# Designing a minibinder against a chlamydial DUF4398 protein

The target is a DUF4398 domain-containing protein from Chlamydiia.

Target sequence: MKIWMVVGILCFGTLYGAEELALVKELPASQWKEEVATIDEAVIKLTDLRNKELANAAWAQNQGDRLQFQSHNLIDARRYWNEADTSREIAARYQEEIDKLELRKQEVLKRQGIDYTPSES

Starting binder: ESAEADFLKLLILYLDLLDDDDIDEDDFMEIFEEADDEEDDNWELRELRELIYDIVMIRIRRRRRRRRRRR

The two are predicted to dock like this:
């Protein structure tokens, strides 16, 4: 029981000294690298979701076009075209978030003196 | 700093839920609305919630249309 008080004082003094001289300077650098990595992870997930929606939009567009051209079934063709429009709307919302995150990444890197060009959207 | 980490962590959580084929969007909305009970003065998190809500509602409407075509 009494040993814990002595260990606590020693650990506090050691951490305090090392942190003041070395670790304090490293914390900001570590934080921005972690933020960039997390942004990159989010962009990858958003891109996968967007691509799934764009693929569905292309499929639905083609189904509607087939129904119009081959069968003259405009009612069912319209339903597929509406699904394609819906999928494109969802994809656009994912793209908007990607664009925001890319600008945030550029800002974070600019503070570190690193030029970054966001990918073309 | 911690506000930025909380935003990105929450965004990734929602994106993982949106990509999960086993989660019904209706059940996701129940979880999402229950979590949204707290007053939140962080307008970035409010914008995130609005984005996710819009996406999920559009997907629910589309899923209901797809189920009707199967009949």
């Amino acid at each position: 029981m009494k040993i814990w008080m002595v260990v606590g004082i020693l650990c506090f003094g050691t951490l305090y000294g090392a942190e003041e001289l070395a670790l304090v300077k490293e914390l900001p650098a570590s934080q921005w690298k972690e933020e960039v990595a997390t942004i990159d992870e989010a962009v990858i997930k958003l891109t996968d979701l967007r691509n799934k929606e764009l693929a569905n939009a292309a499929w639905a567009q083609n189904q509607g076009d087939r129904l119009q051209f081959q069968s003259h079934n405009l009612i069912d063709a319209r339903r597929y075209w509406n699904e394609a429009d819906t999928s494109r709307e969802i994809a656009a919302r994912y793209q908007e978030e990607i664009d925001k995150l890319e600008l945030r990444k550029q800002e974070v890197l600019k503070r570190q003196g690193i030029d970054y060009t966001p990918s073309e959207s | 700093e911690s506000a930025e980490a909380d935003f990105l962590k929450l965004l990734i959580l929602y994106l993982d839920l949106l990509d999960d084929d086993d989660i019904d969007e209706d059940d996701f909305m129940e979880i999402f609305e229950e979590a949204d009970d707290e007053e939140d003065d962080n307008w970035e998190l409010r914008e995130l919630r609005e984005l996710i809500y819009d996406i999920v509602m559009i997907r629910i409407r589309r899923r209901r249309r797809r189920r009707r075509r199967r009949r």

All structures here are computed, and every statement about binding is a prediction drawn from a modeled interface, not a measurement.

## The middle of helix 1

Trial 1 puts glutamate in place of Asp16 and alanine in place of Leu18, both in the binder's helix 1. The pair is predicted to hurt binding. Glu16 keeps the salt bridge to the target's Lys45, but its longer side chain brings negative charge near the target's Glu41. Ala18 still touches the target's Leu49, though with less nonpolar surface to offer. Either could account for the loss, and the starting binder remains the working design.

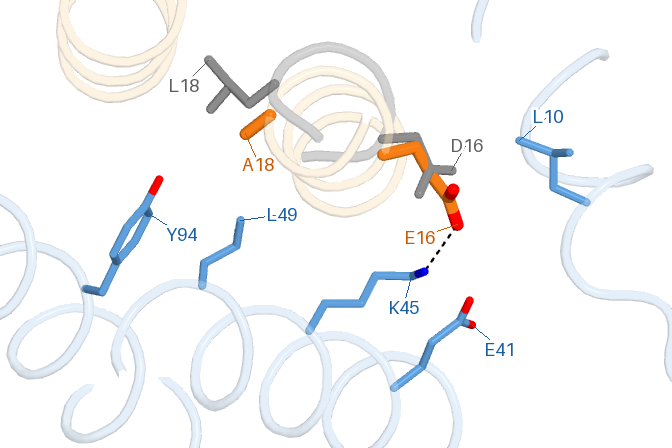
Glutamate in place of Asp16 and alanine in place of Leu18 near the target's Glu41, Lys45 and Leu49, with old side chains gray, new ones orange and target residues blue. Each close-up shows one of several predicted models, with close polar atoms joined by dashes; a bond that most other predictions lack is treated as absent in the text.

In trial 2, glutamine in place of Leu15 and valine in place of Arg59 yield a binder predicted to grip far less firmly. Leu15 normally rests against the target's Lys45, Leu46 and Leu49, while Arg59, in helix 3, only grazes the target. A polar amide probably suits the leucine's greasy site poorly, but the variant cannot be placed reliably on the target, so its contacts are unknown.

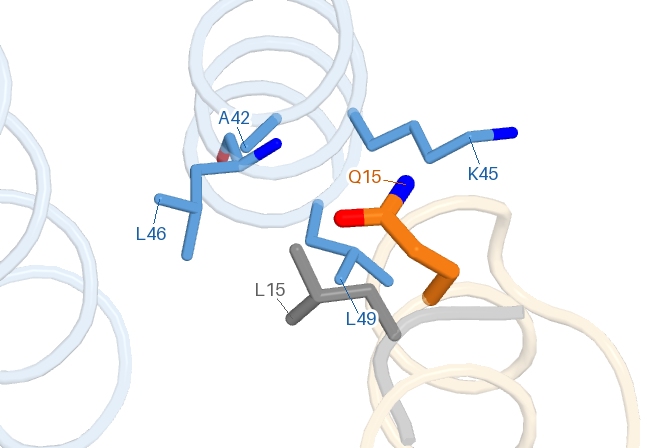
Glutamine in place of Leu15, laid onto the earlier pose beside the target's Lys45, Leu46 and Leu49.

## Helix 3 and the start of helix 1

In trial 3, the predicted effect of phenylalanine in place of Leu51 and serine in place of Asp54 is favorable. Leu51 touched the target's Arg93 and Glu97, and the larger ring keeps these while reaching the target's Leu46 and Tyr94. Ser54 forms a hydrogen bond to the same Arg93, which the aspartate only brushed. Fuller packing and the new bond may both contribute. Both changes enter the working design.

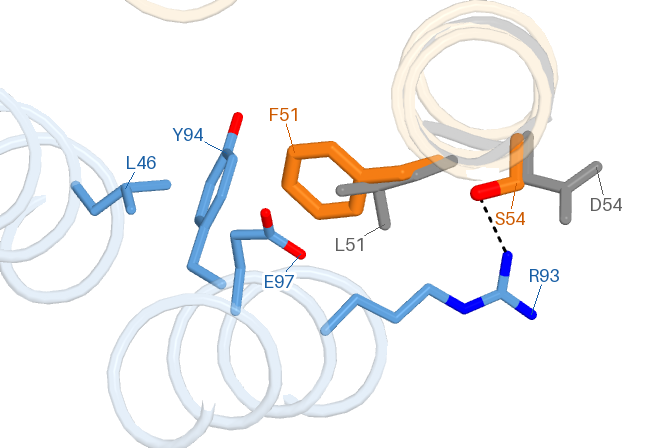
Phenylalanine in place of Leu51 and serine in place of Asp54 by the target's Leu46, Arg93, Tyr94 and Glu97, with the old binder laid onto the new pose.

The trial 4 form, with asparagine in place of Glu4 and valine in place of Ala5, is predicted to grip about as tightly as the working design. Neither old residue has a steady contact. Asn4 now hydrogen-bonds to the target's Arg104, Val5 meets the target's Glu34 and Glu35, and the binder's Lys9 pairs with that Glu34. However, the binder's Phe7 and Leu11 lose their packing, which may cancel the gains. Neither change is kept.

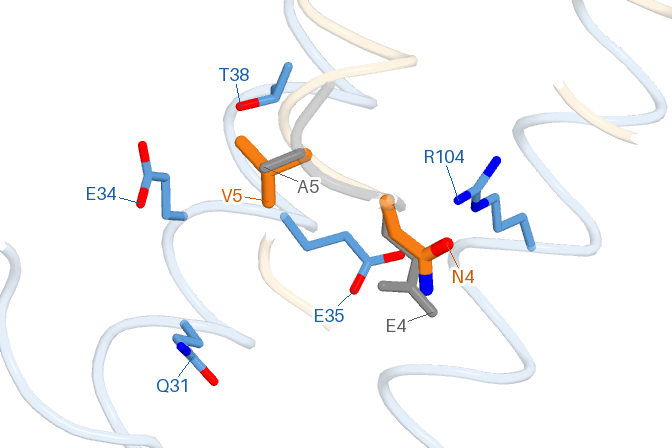
Asparagine in place of Glu4 and valine in place of Ala5 by the target's Glu34, Glu35 and Arg104, with the old binder laid onto the new pose.

When trial 5 puts phenylalanine in place of Leu11 and methionine in place of Arg62, predicted affinity falls sharply. Arg62 forms a salt bridge with the target's Glu53, hydrogen-bonds to its Ser87 and lies against its Glu83 and Thr86. Methionine preserves the packing but cannot replace the charged, hydrogen-bonding tip. Meanwhile, position 11 trades the target's Leu101 for its Leu46 and Glu97, and the binder shifts. Either change could be responsible.

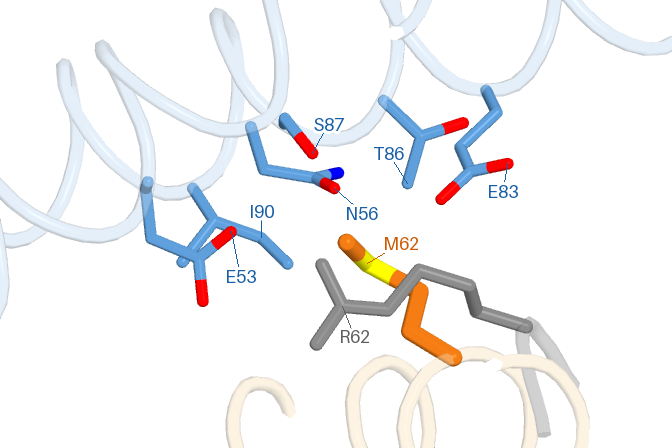
Methionine in place of Arg62 among the target's Glu53, Glu83, Thr86 and Ser87.

If trial 6's lysine in place of Phe51 and tyrosine in place of Arg66 are engineered into the binder, the target is predicted to find it a far looser partner. Lys51 gives up all the ring's packing and sits near the target's Lys100, a like charge. Tyr66 loses the salt bridge to the target's Glu83 and scarcely reaches it. Each site seems to receive the opposite of the chemistry it suits, and the pose moves.

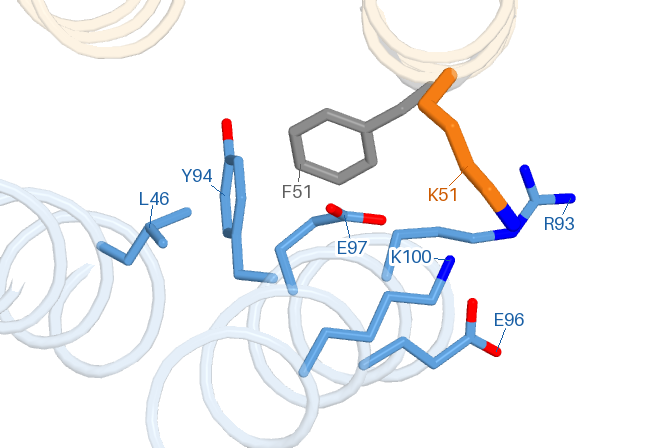
Lysine in place of Phe51 near the target's Leu46, Tyr94, Glu97 and Lys100.

Trial 7 brings tryptophan in place of Glu4 and lysine in place of Arg69. Together they leave predicted binding essentially unchanged. Trp4 hydrogen-bonds to the target's Glu35 and lies against its Leu101 and Arg104, while position 69 is marginal with either residue. The binder shifts, however, losing packing at Phe7 and Leu18 and the hydrogen bond from Ser54. A large residue at the edge may simply exchange old contacts for new ones, and the working design stands.

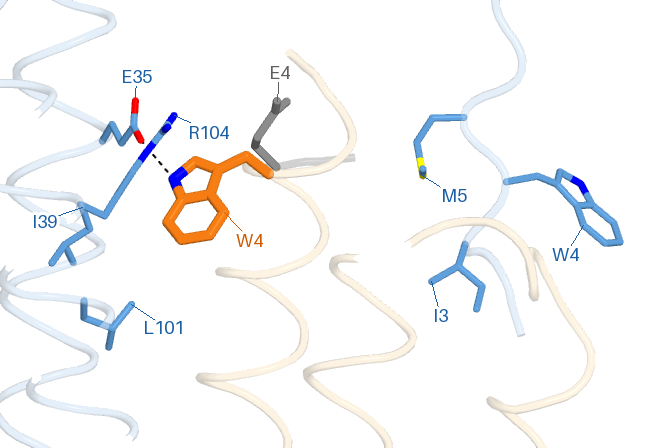
Tryptophan in place of Glu4 beside the target's Glu35, Leu101 and Arg104.

In trial 8, serine in place of Glu1 and glutamine in place of Arg62 yield a binder expected to grip far less firmly. Position 1 only skims the target's Gln31 in both forms, which makes position 62 the likelier cause. Gln62 touches just the target's Glu83, and the binder's Arg65 loses its hydrogen bond to the target's Thr86. In the shifted pose, the binder's Arg59 takes over the salt bridge to the target's Glu53, evidently without making up the loss.

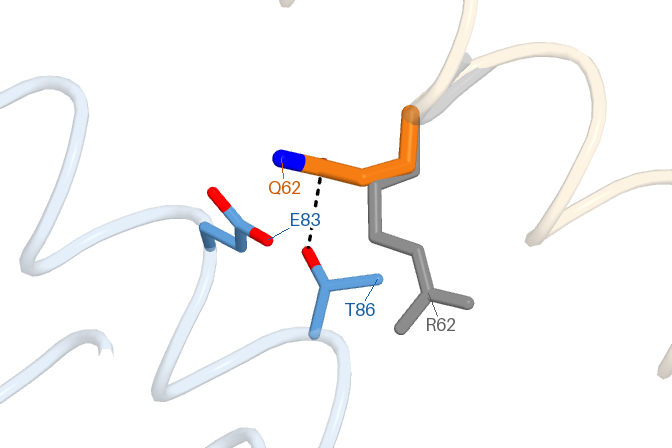
Glutamine in place of Arg62 by the target's Glu83 and Thr86, with the old binder laid onto the new pose.

In trial 9, the predicted effect of isoleucine in place of Leu11 and valine in place of Glu44 is strongly detrimental. Ile11 loses the leucine's contact with the target's Leu101. Position 44, formerly just within reach of the target's Arg104, now meets its Glu35, Thr38 and Ile39, while the binder's Phe7, Leu8 and Ile12 each lose some packing. This suggests that the binder has resettled in a poorer position, though either change could have moved it.

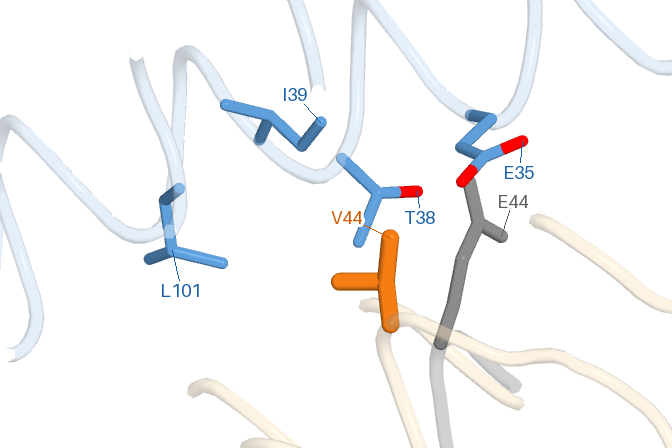
Valine in place of Glu44 by the target's Glu35, Thr38 and Ile39, with the old binder laid onto the new pose.

## Along helix 1 and its neighbors

The trial 10 form, with threonine in place of Glu1 and asparagine in place of Asp16, is predicted to grip about as tightly. Position 1 remains peripheral. Asn16 still lies against the target's Lys45, with a hydrogen bond replacing the salt bridge, and the binder's Ile12 and Leu18 lose some packing. A neutral polar partner appears to be enough for this lysine, but the changes are not carried forward.

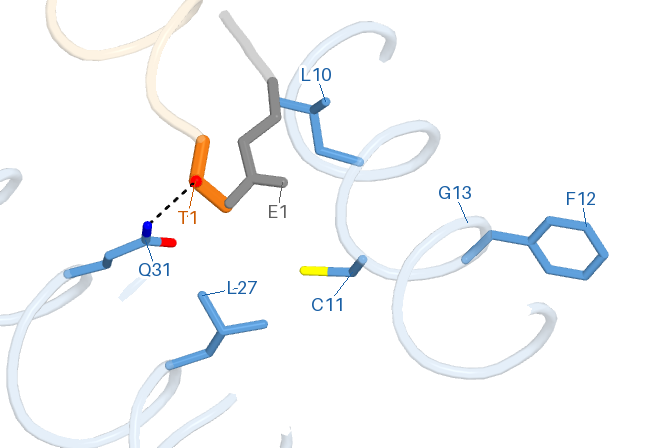
Threonine in place of Glu1 near the target's Leu27 and Gln31.

When trial 11 puts alanine in place of Leu15 and phenylalanine in place of Arg59, predicted affinity drops steeply. Alanine's methyl group hardly reaches the target's Leu49 and leaves its Lys45 and Leu46 altogether. Phe59 gains packing on the target's Ile90, but the binder shifts and its Ile55 loses that same partner. Position 15 probably needs nonpolar bulk, although both this trial and trial 2 also remove Arg59, so the causes cannot be separated.

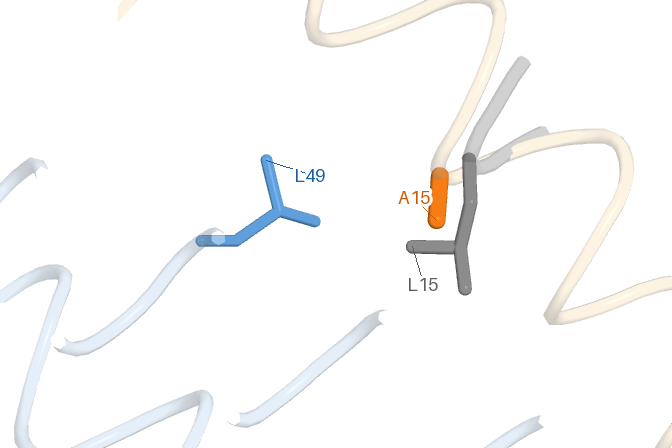
Alanine in place of Leu15 by the target's Leu49, with the old binder laid onto the new pose.

If trial 12's glutamate in place of Asp19 and methionine in place of Phe51 are introduced, the target is expected to find the binder a looser partner. Glu19 switches its salt bridge from the target's Lys52 to its Lys45 and comes near the like charge of its Asp48. Met51 only grazes the target's Arg93 and Glu97, and contacts farther along helix 3 also lapse. A flexible nonpolar chain seems a poor substitute for the ring, though the glutamate may share the blame.

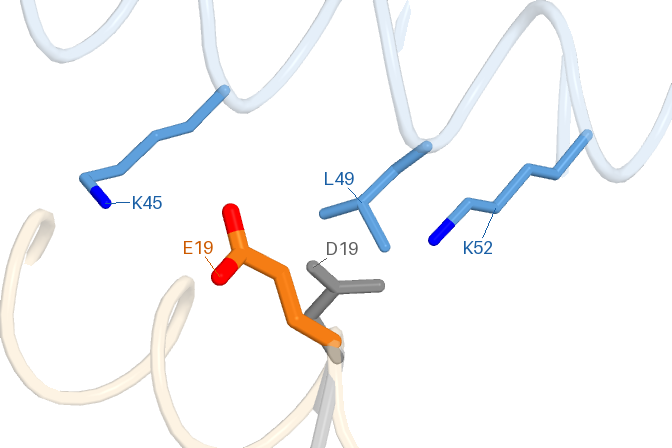
Glutamate in place of Asp19 near the target's Lys45, Leu49 and Lys52.

Trial 13 tries tyrosine in place of Ser2 and leucine in place of Glu4. The pair makes no appreciable difference to predicted binding and is set aside. Tyr2, like the serine, finds no lasting partner. Leu4 settles against the target's Glu35 and Arg104, but the binder's Phe7 loses that arginine, as it did with asparagine and tryptophan at position 4. The two positions may be competing for the same surface.

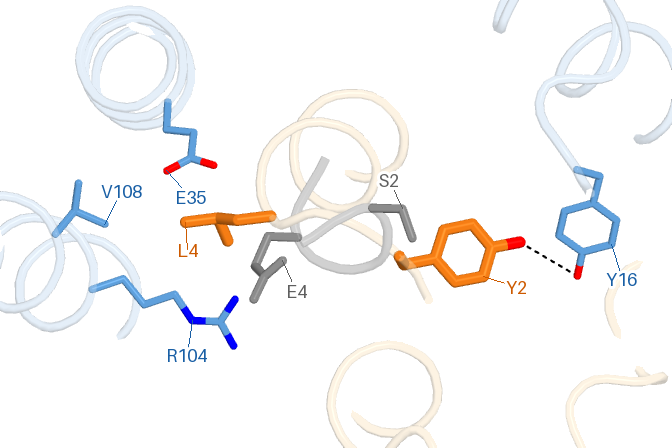
Tyrosine in place of Ser2 and leucine in place of Glu4, with the target's Glu35 and Arg104 drawn and the old binder laid onto the new pose.

In trial 14, serine in place of Glu1 and aspartate in place of Glu4 yield a binder predicted to grip about as firmly, so the working design stays. The pose shifts, and Ser1 brushes the target's Leu27. Asp4 forms a salt bridge with the target's Arg104 but lies near its Glu35, so attraction and repulsion may offset each other. The tolerance of Ser1 here also points to Gln62 as the cause of the loss in trial 8.

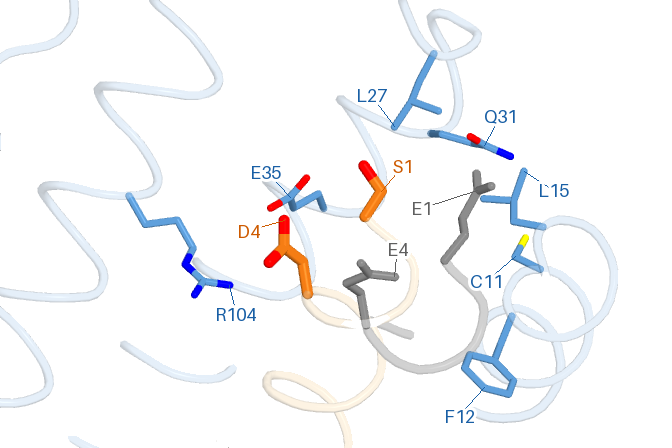
Serine in place of Glu1 and aspartate in place of Glu4 near the target's Leu27, Glu35 and Arg104.

## Helix 3 and the rim of the interface

In trial 15, the predicted effect of isoleucine in place of Phe51 and glutamine in place of Arg71 is severely detrimental. Residue 71 has no steady contact before or after. Ile51 retains only the target's Glu97, letting go of its Leu46, Arg93 and Tyr94, and the pose shifts. Together with leucine, lysine and methionine at this position, the result suggests that the site favors the breadth of an aromatic ring.

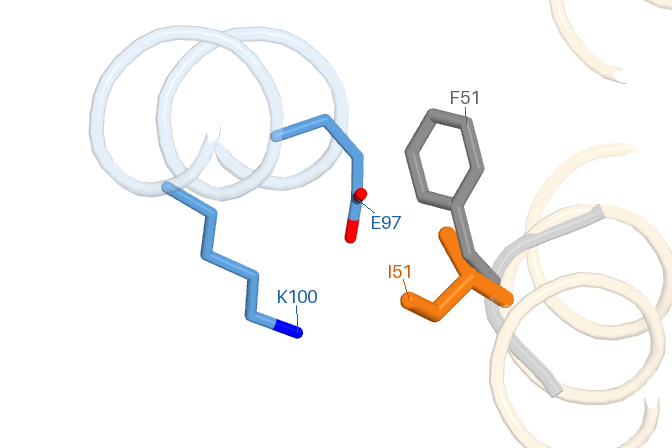
Isoleucine in place of Phe51 by the target's Glu97 and Lys100, with the old binder laid onto the new pose.

The trial 16 form, with threonine in place of Arg62 and isoleucine in place of Arg71, is predicted to grip less tightly. Position 71 again stays out of contact. Thr62 touches only the target's Thr86, giving up the links to its Glu53, Glu83 and Ser87. As with methionine and glutamine, the missing charged tip is a plausible cause. The contacts do not explain why this loss is milder.

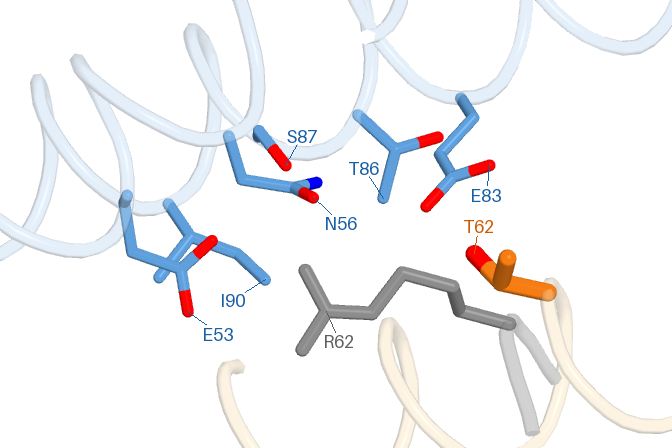
Threonine in place of Arg62 among the target's Glu53, Glu83, Thr86 and Ser87.

When trial 17 puts leucine in place of Ala5 and proline in place of Asp21, predicted affinity rises. Leu5 reaches the target's Glu34 and Thr38, where alanine made no steady contact, and in the shifted pose the binder's Lys9 pairs with that Glu34. The bridge also appeared with valine in trial 4, so leucine's reach to the threonine may matter more. Pro21 makes no steady contact but could stiffen the loop after helix 1. Neither change is tested alone, and both join the working design.

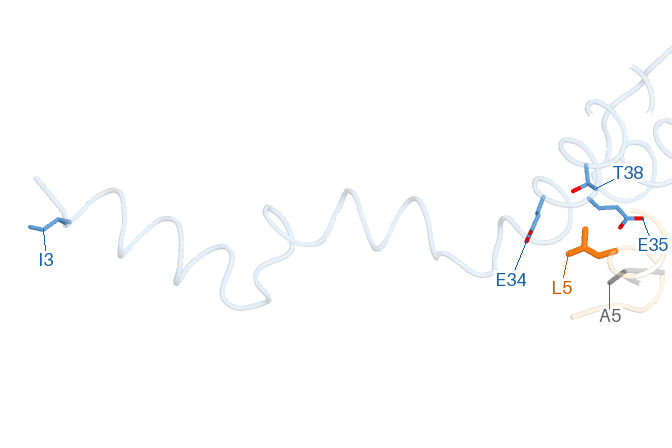
Leucine in place of Ala5 beside the target's Glu34, Glu35 and Thr38.

If trial 18's arginine in place of Glu4 and leucine in place of Ile58 are built in, the target is predicted to find the binder a much unchanged partner. Arg4 gains packing on the target's Arg104 at the price of bringing like charges together. Leu58 keeps the isoleucine's contacts with the target's Glu89 and Ile90 and adds its Arg93. Either branched nonpolar residue seems to serve here, and the working design is retained.

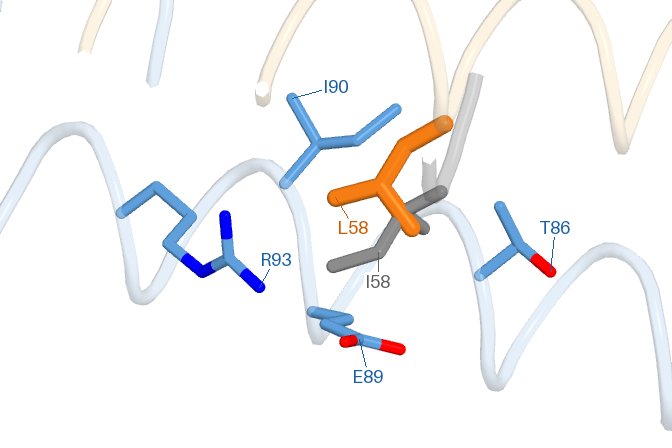
Leucine in place of Ile58 near the target's Glu89, Ile90 and Arg93.

Trial 19 puts alanine in place of Arg59 and glutamine in place of Arg61. The pair is predicted to hurt binding badly. Gln61 loses the salt bridge to the target's Glu89, and the binder's Ile58 and Arg62 lose some packing. Arg59 only grazed the target's Ile90, yet every variant lacking it fares very poorly. It may matter in a way the contacts do not show, although it is never changed alone.

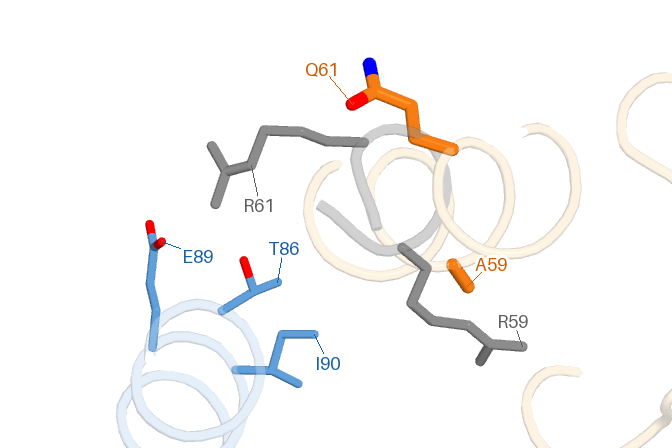
Alanine in place of Arg59 and glutamine in place of Arg61 near the target's Thr86, Glu89 and Ile90.

## The whole interface

The best design is that of trial 17, which differs from the start by Leu5, Pro21, Phe51 and Ser54. It is predicted to bind far better than the starting binder, with a confidently modeled interface.

Final binder: ESAELDFLKLLILYLDLLDDPDIDEDDFMEIFEEADDEEDDNWELRELREFIYSIVMIRIRRRRRRRRRRR

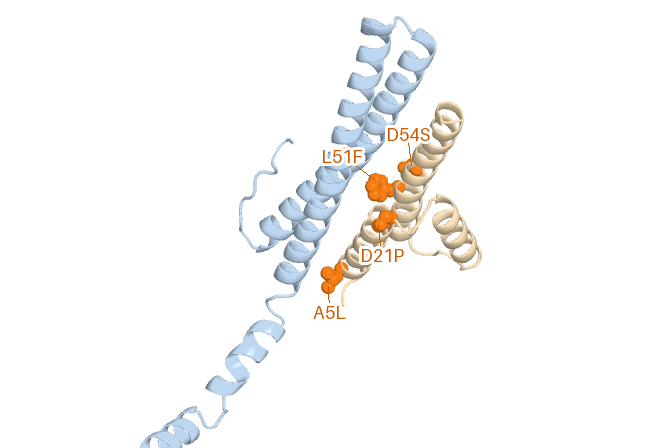
The final complex, with the target pale blue, the binder pale orange and the side chains that differ from the start shown as orange spheres.

The predictions favor a binder that lays nonpolar side chains along the target's helices and flanks them with complementary charges. On the binder's helix 1, Leu5, Leu8, Ile12, Leu15 and Leu18 cover the target from Glu34 to Leu49, while Leu11 meets the target's Leu101. The binder's Lys9, Asp16 and Asp19 pair with the target's Glu34, Lys45 and Lys52, respectively.

On helix 3, the predictions favor an aromatic ring at position 51, against the target's Leu46, Arg93, Tyr94 and Glu97, followed by branched nonpolar residues at 55 and 58 over the target's Ile90. Arginines suit the acidic surface beyond. The evidence is strongest for the binder's Arg62, which links the target's Glu53 and Ser87, while Arg61 and Arg66 pair with the target's Glu89 and Glu83.

The predictions disfavor variants that remove the ring at 51, replace Leu11 or Leu15, lose the arginines at 59, 61, 62 or 66, or lengthen the aspartates at 16 and 19, though all this evidence comes from paired changes. Binder positions 1, 2 and 4 appear tolerant, and extra contacts at position 4 bring no predicted gain.